Redesigning a minibinder against a Bacillota response regulator

The target, a response regulator from a Bacillota bacterium: MIRVLIADDYLPFRQVLKDFLETANPRLQVVVQASNGRDALNLLEKNPVDVALIDIRMPIMDGMELCRLIRKGWGQHIGIITYTGLNSPRLTAQALQTGADLHFVKPFELFALQSAVIKLGDSSKVAAVSVG

The starting minibinder, 79 residues long: MSEEEEKLYEEIKKIDKELVEAFKNGDFEKYIELLAKLGKMVKSSNPKYAAKMLLYYIIEFLAFLENEGGFHDAKRKKN

Computed backbone of the complex, before any changes:
């Protein structure tokens, strides 16, 4: 079981992404959802997560800050996938520099996202021994 | 997974890729055509992921029109 967080302030998109991931592969479970980075961080402290899907543009605490704090607090134990809207190439470069493992530009292939979540989820569980 | 389900799964994975390519190329006639194809698959074969994919790409297209795109639909032949 790969435990997934989705941090995205747009509820319809967040729900569709959760529904697809859980329907397409029984190994995937979206265990927490958050509408901003602050709530995501609070939930991560209470709920084990293997992979985080993070929208860069969120209110209160954006996805860049959330990514930094995840790396500070959990190192590589949580795989990080960020995504942005179509016209944010500067944010794409910043996401990878900030610590994201992968970055997608919307719209992305849903099956490519699924494959990435599985890959990072498997790697996060194996890398747990090497906490730095 | 049955042989028929596997064929539908592979077809949906192909449509997923084609929708992204159509969007990137600005080929929105093809994009809408592919959405209609997904709609038929939802009715004919009960592939739960086809319905989720259809809704995803509709949401993304609406978001593009609202916020991200310089979409100029209404003014094609102004002058």
């Amino acid at each position: 079981m790969i435990r997934v967080l989705i941090a995205d302030d747009y509820l319809p998109f967040r729900q569709v992404l959760k529904d697809f991931l859980e329907t397409a592969n029984p190994r995937l479970q979206v265990v927490v959802q958050a509408s901003n980075g602050r709530d995501a961080l609070n939930l991560l402290e209470k709920n084990p997560v293997d992979v985080a899907l993070i929208d860069i543009r969120m209110p209160i605490m954006d996805g860049m800050e959330l990514c930094r704090l995840i790396r500070k607090g959990w190192g590589q134990h949580i795989g990080i996938i960020t995504y942005t809207g179509l016209n944010s190439p500067r944010l794409t470069a910043q996401a990878l520099q900030t610590g994201a493992d992968l970055h997608f530009v919307k719209p992305f292939e849903l099956f490519a996202l699924q494959s990435a979540v599985i890959k990072l989820g498997d790697s996060s569980k194996v890398a747990a021994v090497s906490v730095g | 997974m049955s042989e028929e389900e596997e064929k539908l799964y592979e077809e949906i994975k192909k449509i997923d890729k084609e929708l992204v390519e159509a969007f990137k190329n600005g080929d929105f006639e093809k994009y809408i055509e592919l959405l209609a194809k997904l709609g038929k698959m939802v009715k004919s074969s009960n592939p739960k992921y086809a319905a989720k994919m259809l809704l995803y790409y509709i949401i993304e297209f609406l978001a593009f029109l609202e916020n991200e795109g310089g979409f100029h639909d209404a003014k094609r032949k102004k002058n």

The site had two neighbouring parts. One was a helical face of the target carrying Pro12, Phe13, Val16, Asp19, Phe20 and Thr23. The other ran from a loop, Lys106 to Glu109, into a helix bearing Leu110 and Phe111. The binder's first helix lay along this second part, while its third helix spanned both. All structures and binding effects described here were computed, and none was measured. Each trial was made on the working design, the best so far, and compared with it.

Trial 1. K14R+I59M+K77S strengthened the modelled interaction. Binder positions 14, in the first helix, and 77, in a loop, had no steady target contact before or after. In the third helix, Met59 lay against the target's Pro12, Phe13 and Val16, as isoleucine had, while binder Glu60 lost touch with target Phe13. Flexible methionine may suit this nonpolar patch, but its share of the gain was not isolated. All three mutations entered the working design.

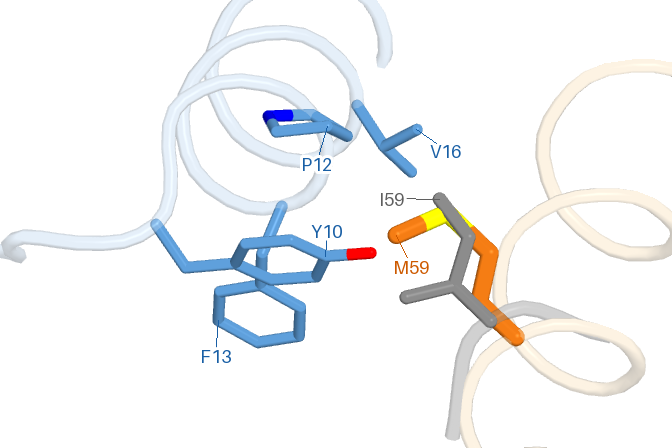
I59M beside target Tyr10, Pro12, Phe13 and Val16, with the old side chain gray, the new one orange and target residues blue. Dashes in these pictures mark polar contacts in a single prediction; the discussion ignores those that don't recur across predictions.

Trial 2. With K24R, the modelled interaction stayed about the same. The binder's Lys24, in the first helix, had made no lasting contact, whereas arginine hydrogen-bonded to the target backbone at Val105 and Pro107. Such bonds may only replace ones otherwise made with water. The mutation was not kept.

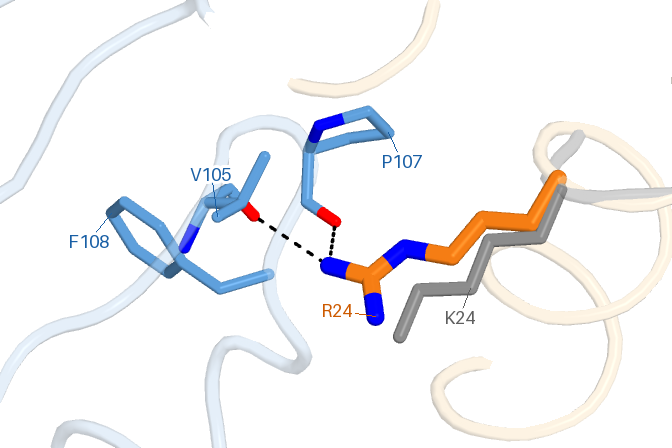
K24R near target Val105, Pro107 and Phe108.

Trial 3. K17D made the modelled interaction much weaker. In the binder's first helix, Lys17 had rested against the target's Glu109, and aspartate put a negative charge beside that acid. Repulsion was the likely cause, even though binder Asp16 ceased to sit close to the same charge. The working design kept lysine.

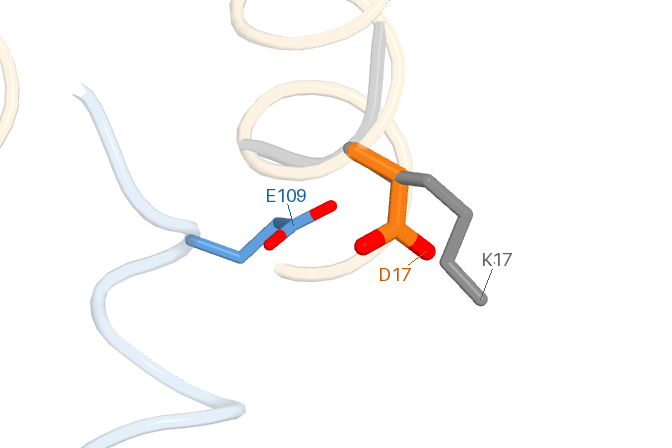
K17D beside target Glu109.

Trial 4. After Y56F, the modelled interaction was far weaker. The binder's Tyr56, in the third helix, had touched target Phe13, Val16, Pro107, Phe108 and Leu110 and hydrogen-bonded to the Phe108 backbone. Phenylalanine, lacking the hydroxyl, lost that bond and the Pro107 contact, and binder Tyr57 and Glu60 also left that proline. The ring apparently offered too little to make up for these losses. Tyrosine stayed.

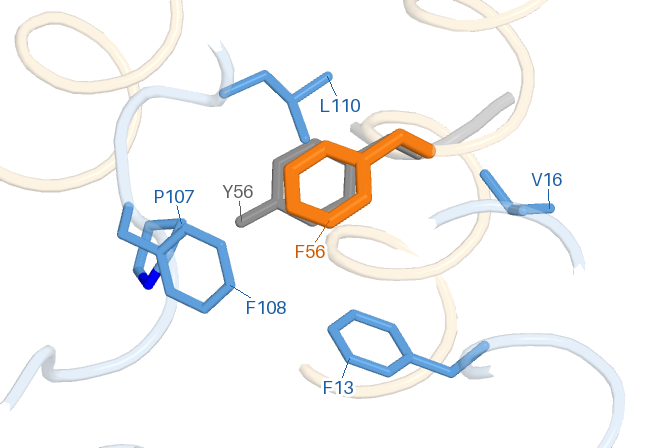
Y56F among target Phe13, Val16, Pro107, Phe108 and Leu110.

Trial 5. Y9V+K17Q+E60W weakened the modelled interaction. In the binder's first helix, Val9 no longer reached target Phe111 as tyrosine had, and Gln17 still touched target Glu109 but without a complementary charge. In the third helix, Trp60 met the same target residues as glutamate, Lys106 and Pro107, while giving up a negative charge near that lysine. Any of these could have mattered, and none was kept.

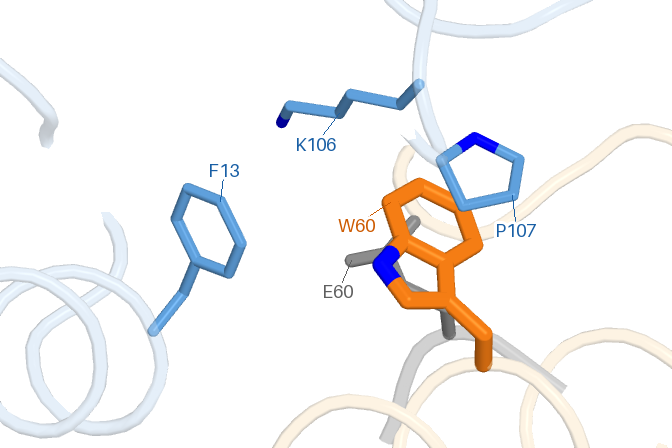
E60W near target Phe13, Lys106 and Pro107.

Trial 6. F23Y left the modelled interaction much weaker. Either ring at this position in the binder's first helix lay against target Pro107, and the only contact lost was between binder Tyr57 and that proline. The added hydroxyl may have been poorly accommodated, but the contacts did not explain so large a drop. Phenylalanine was retained.

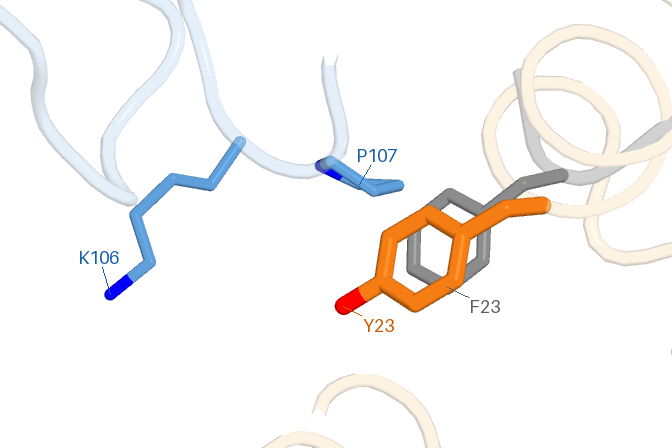
F23Y beside target Lys106 and Pro107.

Trial 7. Under Y9I+K13F+Y57R, the modelled interaction weakened sharply. The binder shifted on the target. Its Phe13 extended the old lysine's contact with target Phe111 to Phe20 and Leu110, and its Arg57 traded target Pro107 for Leu110 and a hydrogen bond to the Phe108 backbone. However, binder positions 9 and 12 both lost target Phe111, and binder Asp16 left target Glu109. The new contacts seemingly came at the expense of the first helix's fit, and the set was dropped.

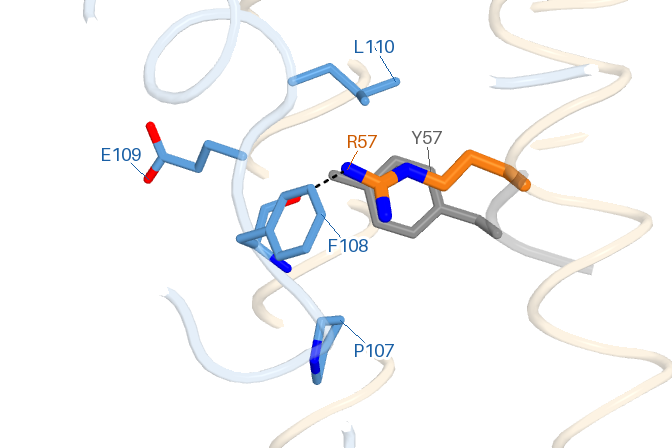
Y57R near target Pro107, Phe108, Glu109 and Leu110.

Trial 8. F23Y+Y57L+N79F gave a much weaker modelled interaction. The binder could not be placed reliably, so no new contacts could be read. Its Phe23 and Tyr57 had both touched target Pro107, while its terminal Asn79 had no steady partner. F23Y had already done harm alone and may have done so again. None was carried forward.

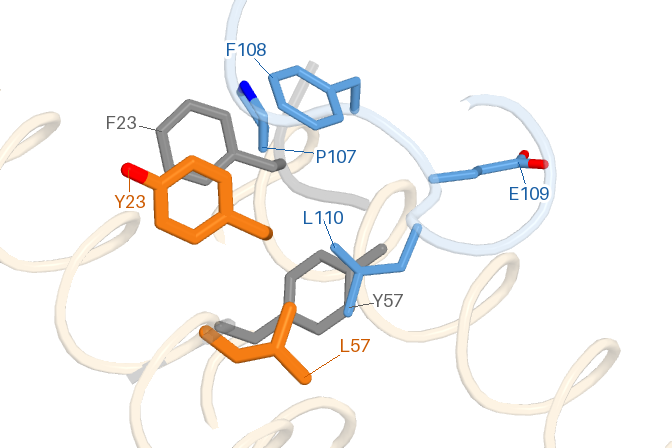
Y57L and F23Y near target Pro107, Phe108, Glu109 and Leu110.

Trial 9. The single mutation K13W weakened the modelled interaction. Tryptophan in the binder's first helix touched target Phe111, just as lysine had, and binder Lys17 even gained a salt bridge to target Glu109. The contacts did not account for the loss, though a bulky ring may fit poorly here. Lys13 remained in the binder.

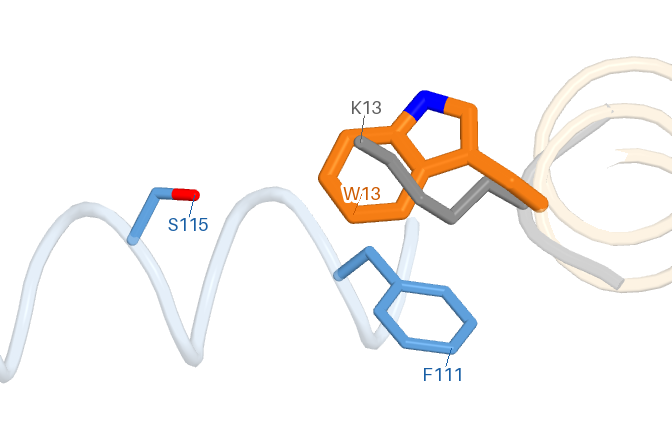
K13W beside target Phe111 and Ser115.

Trial 10. With I12A+K17R+K24R, all in the binder's first helix, the modelled interaction grew stronger. Ala12 kept isoleucine's contact with target Phe111, Arg17 added a salt bridge to its contact with target Glu109, and Arg24 hydrogen-bonded to the target's Val105 backbone. Meanwhile binder Met53 lost target Leu110 and Phe111, and binder Tyr57 loosened from Pro107. Charge pairing was a plausible contributor, and K24R alone had changed little, but the credit belonged to the set. All three joined the working design.

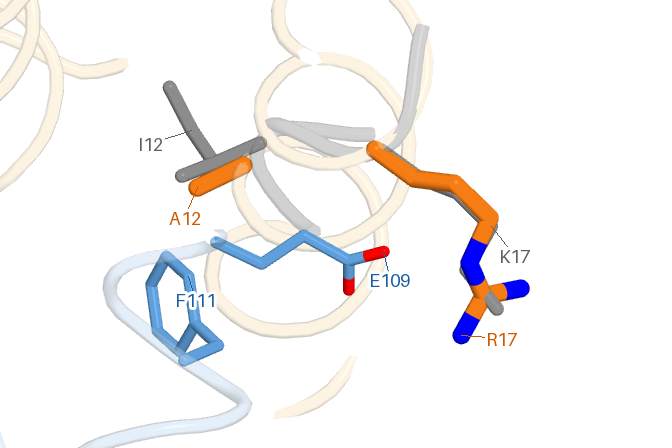
K17R and I12A beside target Glu109 and Phe111.

Trial 11. V20I+Y56W+M59D greatly weakened the modelled interaction. No trustworthy placement emerged. Binder Val20, in the first helix, had rested on target Phe108 and Glu109, while binder Tyr56 and Met59 had covered target Phe13 and Val16. Enlarging two packed side chains could have caused crowding, and aspartate would have brought a charge onto a nonpolar patch, but these effects could not be separated. The set was discarded.

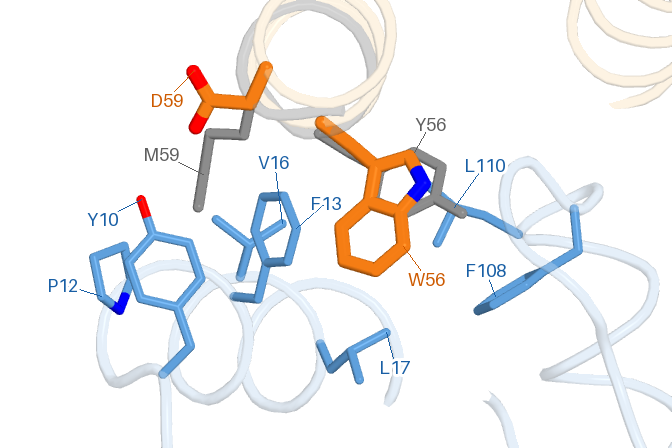
Y56W and M59D among target Tyr10, Pro12, Phe13, Val16, Leu17, Phe108 and Leu110.

Trial 12. The modelled interaction became weaker with Y49Q+Y57L+E60T, all in the binder's third helix. The binder moved. Its Tyr49 had contacted target Ala24 and Phe111, whereas glutamine only grazed Thr23. Binder Leu57 settled on target Phe20 and Leu110, where tyrosine had skimmed residues 107 to 110, and binder Thr60 exchanged target Lys106 and Pro107 for Val16 and Leu110. Binder Lys48, Lys52 and Leu55 each lost a contact with the helical face, suggesting a poorer seat. Nothing was kept.

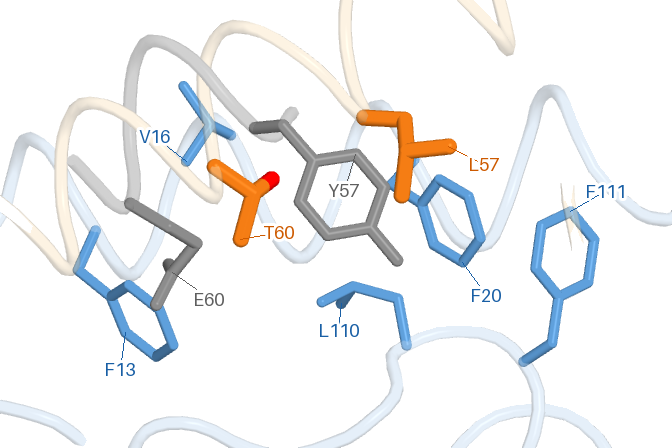
E60T and Y57L near target Phe13, Val16, Phe20, Leu110 and Phe111, with the old binder laid onto the new pose.

Trial 13. K13E left the modelled interaction essentially unchanged. Glutamate touched target Phe111 as lysine had. Since reversing the charge mattered little while tryptophan had hurt, this binder position probably cared more about a slim, flexible shape. The working design kept lysine.

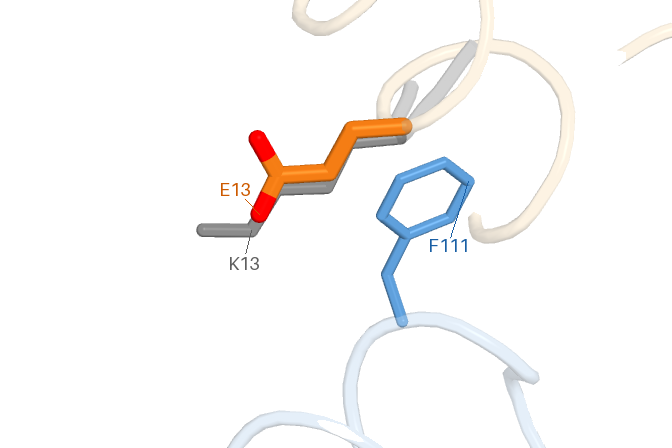
K13E beside target Phe111.

Trial 14. After Y56L, the modelled interaction was about as strong as before. Leucine gave up tyrosine's contact and hydrogen bond with target Phe108, kept Phe13, Val16 and Leu110, and reached the target's Leu17 and Phe20. Binder Tyr9 also gained a hydrogen bond to the target's Ala24 backbone, and binder Tyr49 met target Phe20 and Thr23. The hydroxyl was therefore dispensable here, perhaps because leucine found more compensating packing than phenylalanine had on an earlier working design. Tyrosine was retained.

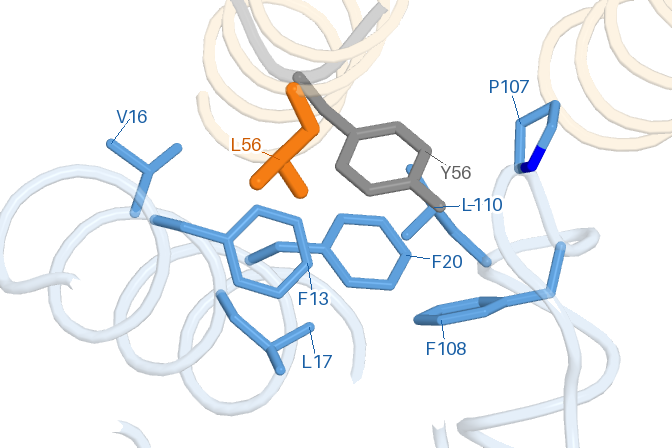
Y56L among target Phe13, Val16, Leu17, Phe20, Pro107, Phe108 and Leu110.

Trial 15. K52A made the modelled interaction stronger. The binder's Lys52, in the third helix, had lain across target Asp19, Phe20 and Thr23, and alanine kept the first two. Binder Tyr49 gained target Phe20 and a backbone hydrogen bond to Thr23, and binder Tyr9 bonded to the target's Ala24 backbone, although binder Tyr56 lost target Val16. Removing a long, charged side chain may have let the helices settle together more comfortably. The mutation entered the working design.

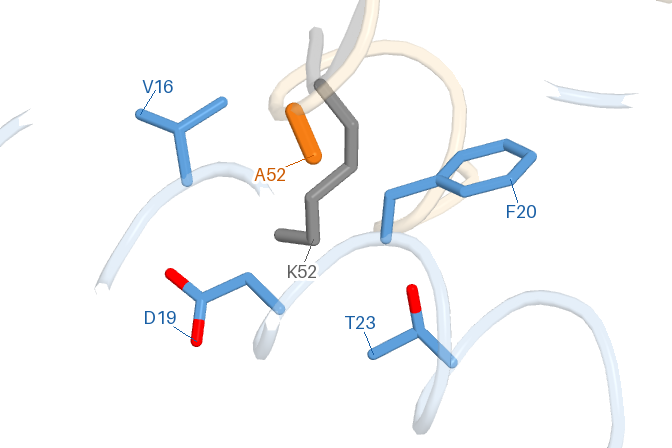
K52A facing target Val16, Asp19, Phe20 and Thr23.

Trial 16. R17P+M53Y+N79F produced a far weaker modelled interaction. The binder's position became too uncertain to interpret. Its Arg17 had touched target Glu109, its Met53 had lain against target Phe20, Leu110 and Phe111, and its Asn79 had no steady contact. Proline could have disrupted the first helix and tyrosine could have crowded the third, but neither was tested alone. All three were dropped.

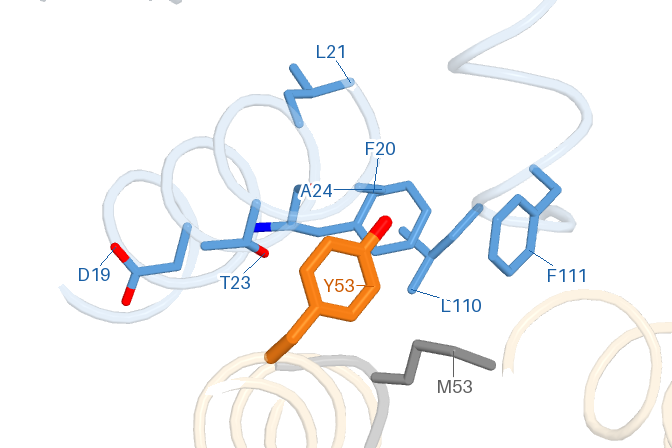
M53Y among target Asp19, Phe20, Leu21, Thr23, Ala24, Leu110 and Phe111, with the variant laid onto the earlier design's pose.

The best design came from trial 15 and carried I12A+K14R+K17R+K24R+K52A+I59M+K77S. Its modelled interaction was much stronger than that of the starting design, and its interface was predicted with confidence.

The final sequence: MSEEEEKLYEEAKRIDRELVEAFRNGDFEKYIELLAKLGKMVKSSNPKYAAAMLLYYIMEFLAFLENEGGFHDAKRSKN

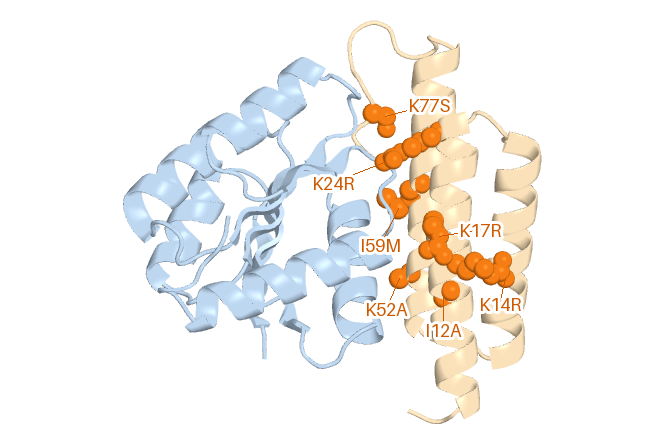
The final complex, with the target pale blue, the binder pale orange and side chains that differ from the start as orange spheres.

The predictions favored a binder that covered both nonpolar parts of the site. On the first helix, Tyr9, Ala12 and Lys13 surrounded target Phe111, with Tyr9 also hydrogen-bonding to target Ala24 and Gln114. Binder Asp16, never varied, bonded to the target backbone at Leu110 and Phe111. Binder position 17 favored arginine or lysine beside target Glu109, although the salt bridge did not persist in the final model. Binder Val20 and Phe23 supplied nonpolar cover for the target's loop.

On the third helix, the predictions favored a small residue at 52 facing target Phe20, flanked by Tyr49 and Met53. Position 56 suited either tyrosine bonded to the target's Phe108 backbone or leucine with extra nonpolar packing. Hydrophobic Leu55 and Met59 covered the patch around target Val16, and binder Glu60 sat by target Lys106 and Pro107.

The clearest substitutions to avoid in the binder, by these predictions, were aspartate at 17, tyrosine at 23, phenylalanine at 56 and tryptophan at 13. Replacing Tyr9, Tyr57 or Glu60 also accompanied weaker predicted binding, but only in combinations, so their individual importance remained uncertain.